The site on this bacterial cyclic nucleotide-binding domain-containing protein posed a problem of mixed chemistry: a binder had to cover a hydrophobic, mostly helical surface while accommodating the charged side chains around it. The structures and outcomes described here all came from computation rather than measurement.

The target sequence: MLLTVERVAHLRHVSLFSATPDRVLAGVASVLDEVEFLPGEVLIRVGDIEDWLFVIVNGNVDVVRPDRRVELGPGSVVGELAVLDPRPRSATVTALTPVLAFRLSKPAFDEAVRTRPEVALGVIAELVGRLRENHQGSPG

The starting minibinder, three helices in 67 residues: QDEDAKEILREFRQIMQEMKESDDDDEENEFIIELLENIYESVEEAMEQGNYEKIAELIYFLLELLQ

Structure prediction before any mutation:
Amino acid sequence: MLLTVERVAHLRHVSLFSATPDRVLAGVASVLDEVEFLPGEVLIRVGDIEDWLFVIVNGNVDVVRPDRRVELGPGSVVGELAVLDPRPRSATVTALTPVLAFRLSKPAFDEAVRTRPEVALGVIAELVGRLRENHQGSPG
Amino acid sequence: QDEDAKEILREFRQIMQEMKESDDDDEENEFIIELLENIYESVEEAMEQGNYEKIAELIYFLLELLQ
């Protein structure tokens, strides 16, 4: 089991938490699951409706969409929005190596919010920032 | 804690102020700014009242706007 400070460092990779102070993220760190996958095991299957995200701590995964395929390693986040609004997965994610990941489910996220509502405020601030970017038509 | 919430709300308000100062007065921009002001007021009120169910509703609402 990894230390809280290590869990928070990995949670910083979740862009939904960009506006959430580290001391508030400690509450989210406390409700994370550590999960392991063997090579060939599926983390996320396209079309399933599931309510968790993964942060890859160690190992590599293969992400397959209809139009592209990419390999992701430590620090990568898959399924981020599922903790807020579960929808059919858009990709299949499979372990290429032994994988250690943090899993955050919507119920666990909701529990973290109940304990520290500032988690939800941080998410709102990030989403507001995204809405501003979409409206302002960032050059790109 | 109160200080954490105040820090986050200050960032929220700053985002709104930057939108008011940085853009033309088109109909869509004014609509978005008014909407964010209403969301900010709802967030403040929900936090003061401990109404965290309302906070979750506001997150879902923002997600719908982004899609």

At the outset, the binder's I8, F12, I59, L62 and L66 lay along the target helix carrying L121, I124, L127, V128 and L131, while its D4 and E18 paired with target arginines at either end. Each mutant was made from the baseline, the best design up to that point. Throughout, swapped residues are the binder's, and the partners they touch are the target's.

Y60V/L66H replaced a tyrosine resting on D85 and a leucine lying against L127, R130 and L131. Predicted affinity turned out lower, and the start remained the baseline. No reliable pose emerged, though a polar histidine plausibly suited the two target leucines less well.

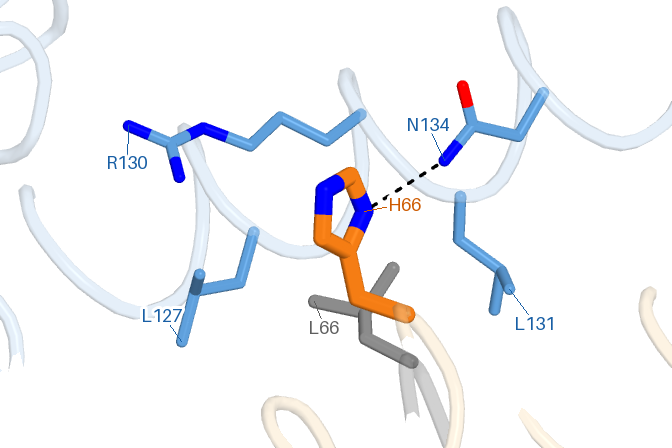
L66H is shown with the old side chain in gray, the new in orange, and target L127, R130, L131 and N134 in blue. Each close-up shows one of several predicted models, with close polar atoms joined by dashes; the text follows the consensus of the predictions, so the two can differ.

S22E/Y52N/I59V changed a serine hydrogen-bonded to Q136, a tyrosine on P117, and an isoleucine among L84, A120, V123 and I124. Modelled engagement with the target intensified, making this the baseline. E22 kept the hydrogen bond and added packing against Q136, N52 stayed on P117, and V59 retained every partner but L84. Glutamate's longer reach may have helped, but no swap was isolated.

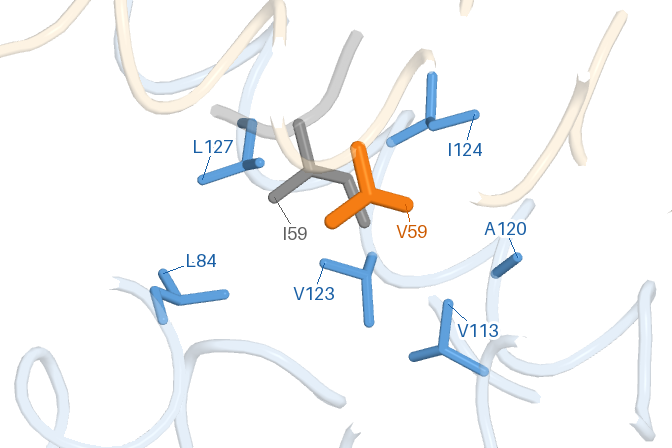
I59V is shown among target L84, A120, V123 and I124.

L63R put arginine in place of a leucine touching L84 and D85. This mutant was expected to bind far more weakly than the baseline and was dropped. It could not be placed with confidence, leaving no contacts to explain the loss.

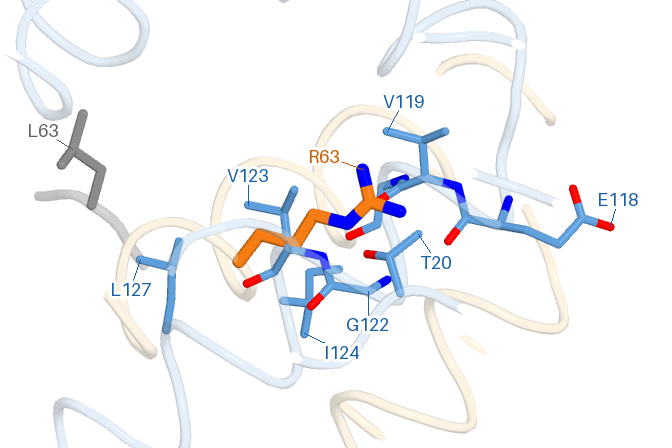
L63R, laid onto the earlier design's pose, is shown with target A120, V123, I124 and L127.

E28R/I55V reversed a charge beside H135 and trimmed an isoleucine touching L121. Computed affinity came out far lower, and neither swap was kept. The binding geometry was uncertain, so the cause stayed open.

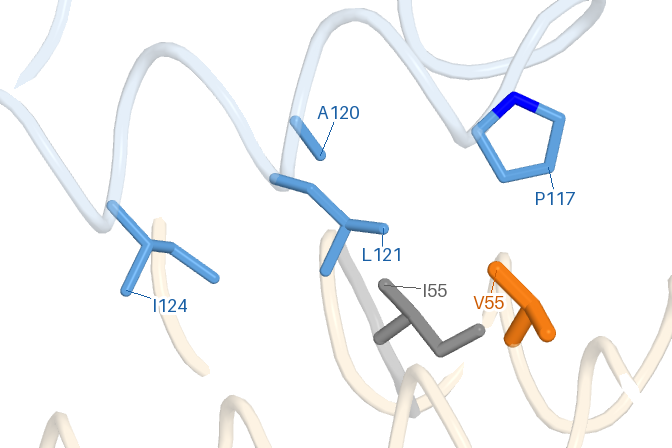
I55V is shown near target P117, A120, L121 and I124.

E28D/Y60R shortened that same glutamate on H135 and replaced the tyrosine, by now hydrogen-bonded to D110. Predicted engagement faded, and the baseline stood. D28 only grazed H135 and R60 found no lasting partner, suggesting that two useful contacts had been given up.

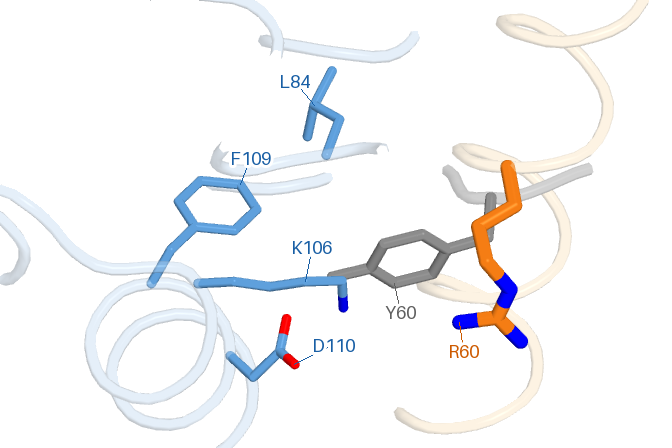
Y60R is shown with target L84, K106, F109 and D110.

A56L enlarged an alanine on the third helix that touched V113 and R114. The mutant was expected to bind more strongly and became the baseline. L56 lay against D110 and V113, while the binder's N52 gained a hydrogen bond to the target's R114 backbone. Leucine probably filled space that alanine had left open.

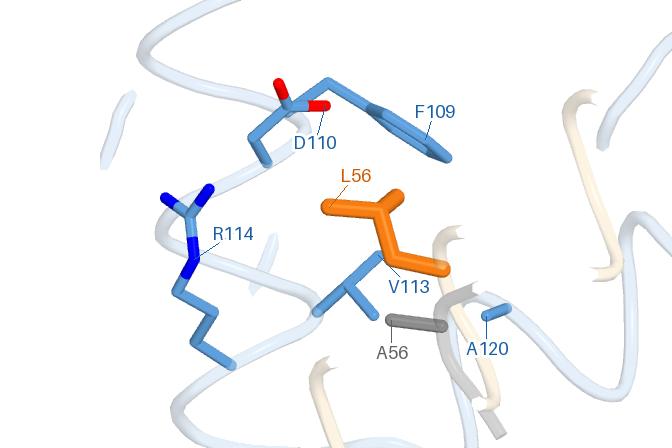
A56L is shown beside target F109, D110, V113 and R114.

I8L/N29Y altered an isoleucine against P21, L121 and G122, and an asparagine that scarcely reached H135. Predicted affinity turned out higher, and both swaps were carried forward. L8 added E118 to its partners, and Y29 settled against H135. Either leucine's different branching or the aromatic ring could have improved the fit.

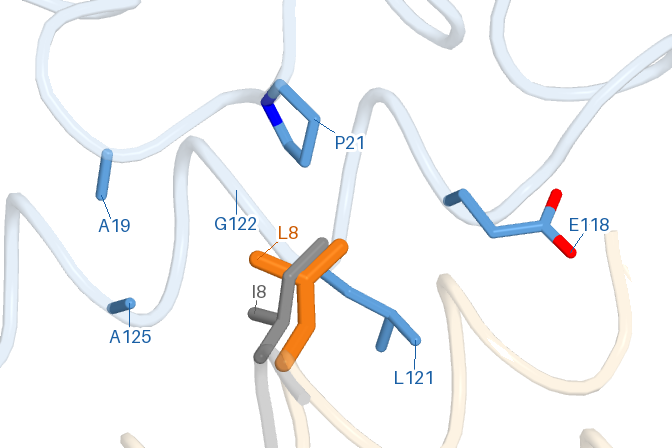
I8L is shown among target P21, E118, L121 and G122.

Q1S/D4E/L66H changed a terminal glutamine brushing R116 and E118, an aspartate touching V24 and salt-bridged to R116, and the leucine on L127, R130 and L131. Modelled engagement fell sharply, and the mutant was discarded. S1 made a backbone hydrogen bond to E118, and H66 kept its neighbours while bonding to the L127 backbone. E4 paired with R23 but came close to E118. That repulsion, or histidine's polarity, may have outweighed the new bonds.

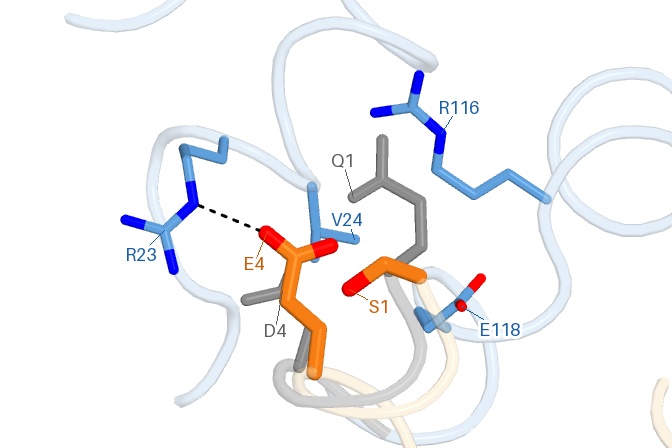
D4E and Q1S are shown with target R23, V24, R116 and E118.

L8K/V43I replaced the leucine among P21, E118, L121 and G122, and a valine just skimming L121 and I124. Much weaker binding was predicted, so the baseline held. I43 reached L121, while K8 kept P21 and L121 and hydrogen-bonded to the A19 backbone. The binder's L9 and I15 lost their respective contacts with target L121 and V128. A charge in this largely nonpolar spot was the likelier cost.

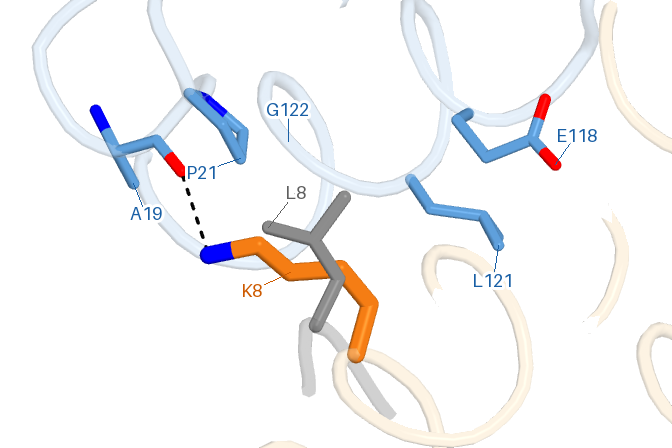
L8K is shown near target A19, P21, E118 and L121.

L36I/V59W/L63V reshaped three hydrophobic contacts: L36 on V128, V59 on A120 and I124, and L63 on L84 and L127. Computed affinity was far lower, and none was retained. There was no trustworthy pose, but tryptophan may have been too large for a place that had accepted isoleucine and valine.

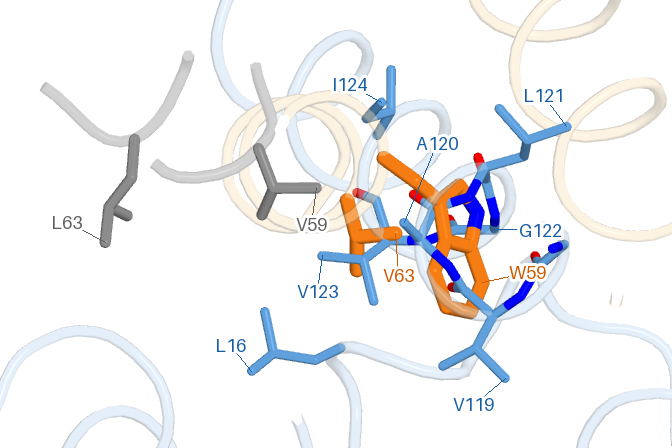
V59W and L63V, laid onto the earlier design's pose, are shown with target A120, V123 and I124.

A5R/E18G/E22W changed an alanine on E118 and two glutamates salt-bridged to R132, the second also bonded to Q136. Predicted engagement weakened greatly, leaving the baseline in place. R5 formed a salt bridge with E118 and W22 leaned on Q136, but both bridges to R132 vanished. That was probably a poor trade, and glycine may also have loosened the first helix.

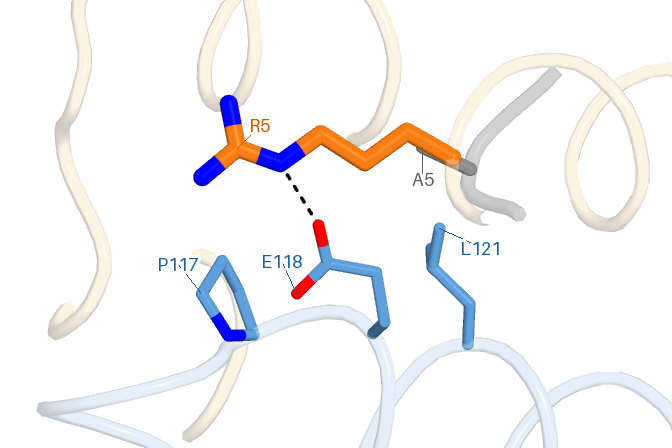
A5R is shown beside target P117, E118 and L121.

L63R came up again, on a baseline where the leucine touched L84 and L127. The mutant was expected to bind far more weakly and was set aside. R63 lay against L81 and L84 with no salt bridge, so its charge may have gone uncompensated.

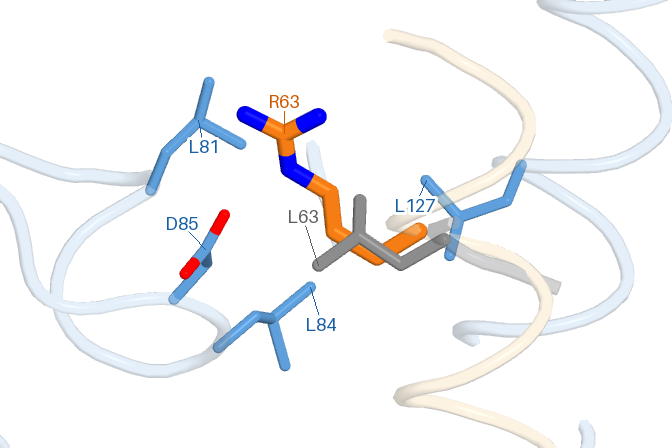
L63R is shown with target L81, L84, D85 and L127.

Y29Q/V43L/L66E replaced the tyrosine on H135, the valine skimming L121 and I124, and the leucine on L127, R130 and L131. Predicted affinity turned out lower, and the baseline stayed. L43 made fuller contact, but Q29 hardly reached H135, and E66 gave up L127 while hydrogen-bonding to N134. The lost packing presumably outweighed the gains.

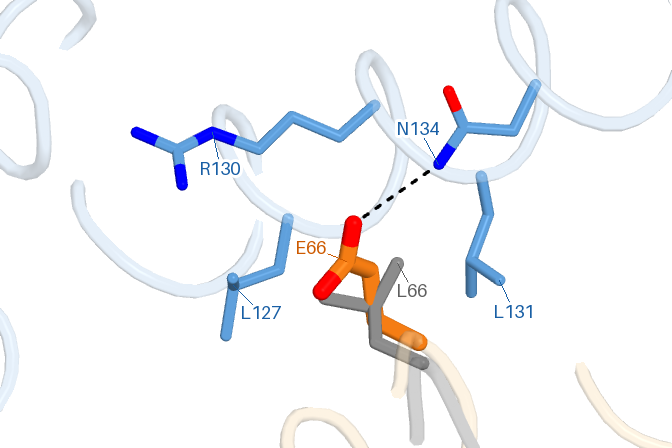
L66E is shown among target L127, R130, L131 and N134.

E18I/N52R/Y60L altered three polar contacts: the E18 salt bridge to R132, the N52 hydrogen bond to the R114 backbone, and the Y60 hydrogen bonds to K106 and D110. Modelled engagement dropped steeply, and the swaps were not kept. No dependable structure resulted, although losing those bonds, or placing arginine beside target R114, could have been costly.

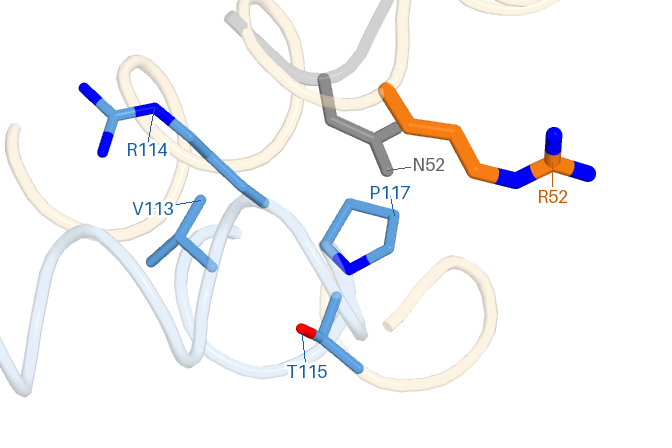
N52R, laid onto the earlier design's pose, is shown with target V113, R114, T115 and P117.

E11K/I55L/E64K changed a glutamate on A125, an isoleucine on P117, and a glutamate with no consistent partner. Stronger binding was expected, and this became the baseline. K11 only brushed A19, L55 remained on P117, and K64 had no stable contact either. The binder's V59 regained target L84, but the contacts offered little explanation for the gain.

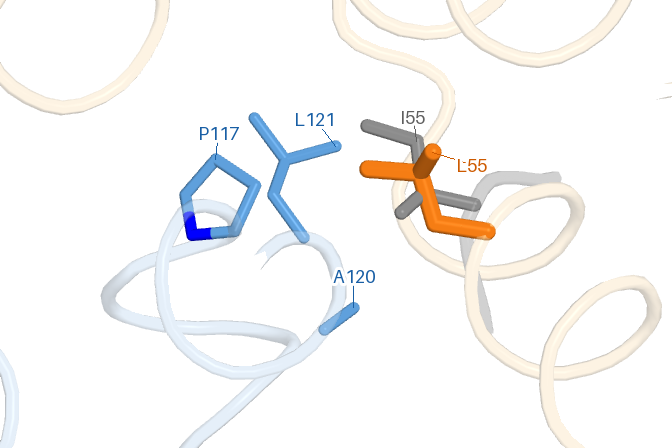
I55L is shown near target P117, A120 and L121.

Q1S/L63R swapped the glutamine grazing E118 and the leucine now touching L84 and D85. Predicted affinity turned out higher, and both swaps were kept. S1 made a backbone hydrogen bond to E118, while R63 lay along L81 and L84 and formed a salt bridge with D85, despite the nearby positive charge of R87. Arginine here had twice fared badly, so the changed background may have let it pair its charge, though its effect could not be separated from that of Q1S.

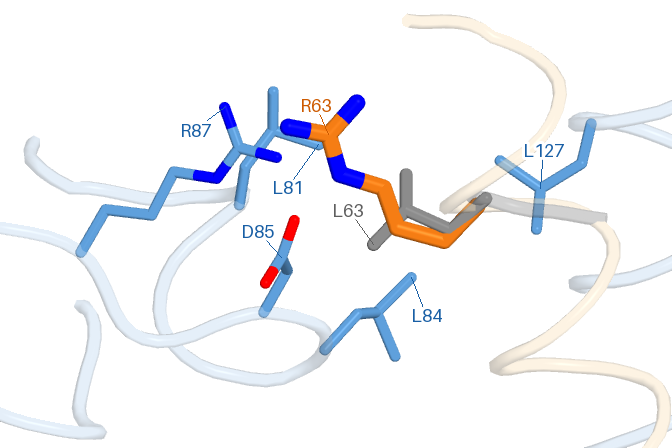
L63R is shown with target L81, L84, D85 and R87.

L55F put an aromatic ring in place of the leucine on P117. The mutant was expected to bind far more weakly, and leucine stayed. Its placement was unresolved, but since isoleucine and leucine had both been accommodated, the ring was perhaps too bulky or rigid.

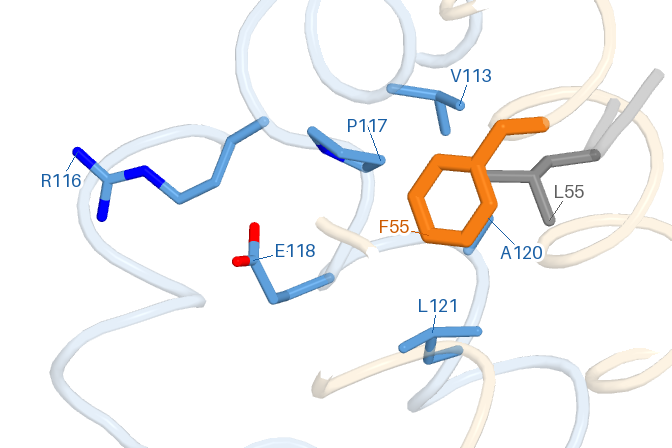
L55F, laid onto the earlier design's pose, is shown with target V113, P117, A120 and L121.

The best design overall was Q1S/I8L/E11K/S22E/N29Y/Y52N/I55L/A56L/I59V/L63R/E64K, which had a confidently modelled interface and was predicted to bind far better than the start.

Its sequence: SDEDAKELLRKFRQIMQEMKEEDDDDEEYEFIIELLENIYESVEEAMEQGNNEKLLELVYFLRKLLQ

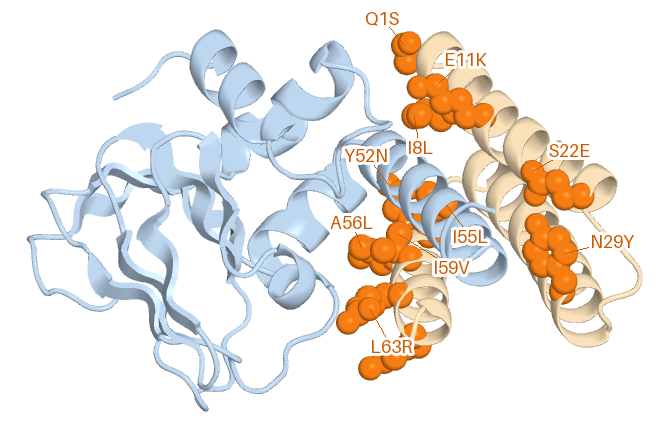
The whole complex is shown with the target in pale blue, the binder in pale orange, and side chains that differ from the start as orange spheres.

The predictions favored a binder that covered the target's hydrophobic stretch from P117 to L131 with nonpolar side chains, chiefly L8, F12, I15, L55, V59, L62 and L66. The cleanest evidence was for leucine over alanine at binder position 56, against target V113, and for leucine over phenylalanine at 55. Most other preferences rested on swaps made together.

Around that core, they favored matched partners: binder glutamates at 18 and 22 for target R132, tyrosine at 29 for H135, asparagine at 52 for the R114 backbone, and tyrosine at 60 for K106 and D110. Arginine at 63 was favored only in the design where it paired with target D85, as the binder's K64 also did there. The predictions went against mutants with aromatic bulk at binder positions 55 or 59, polar or charged residues at 8 or 66, an unpaired arginine at 63, or the loss of E18 or Y60.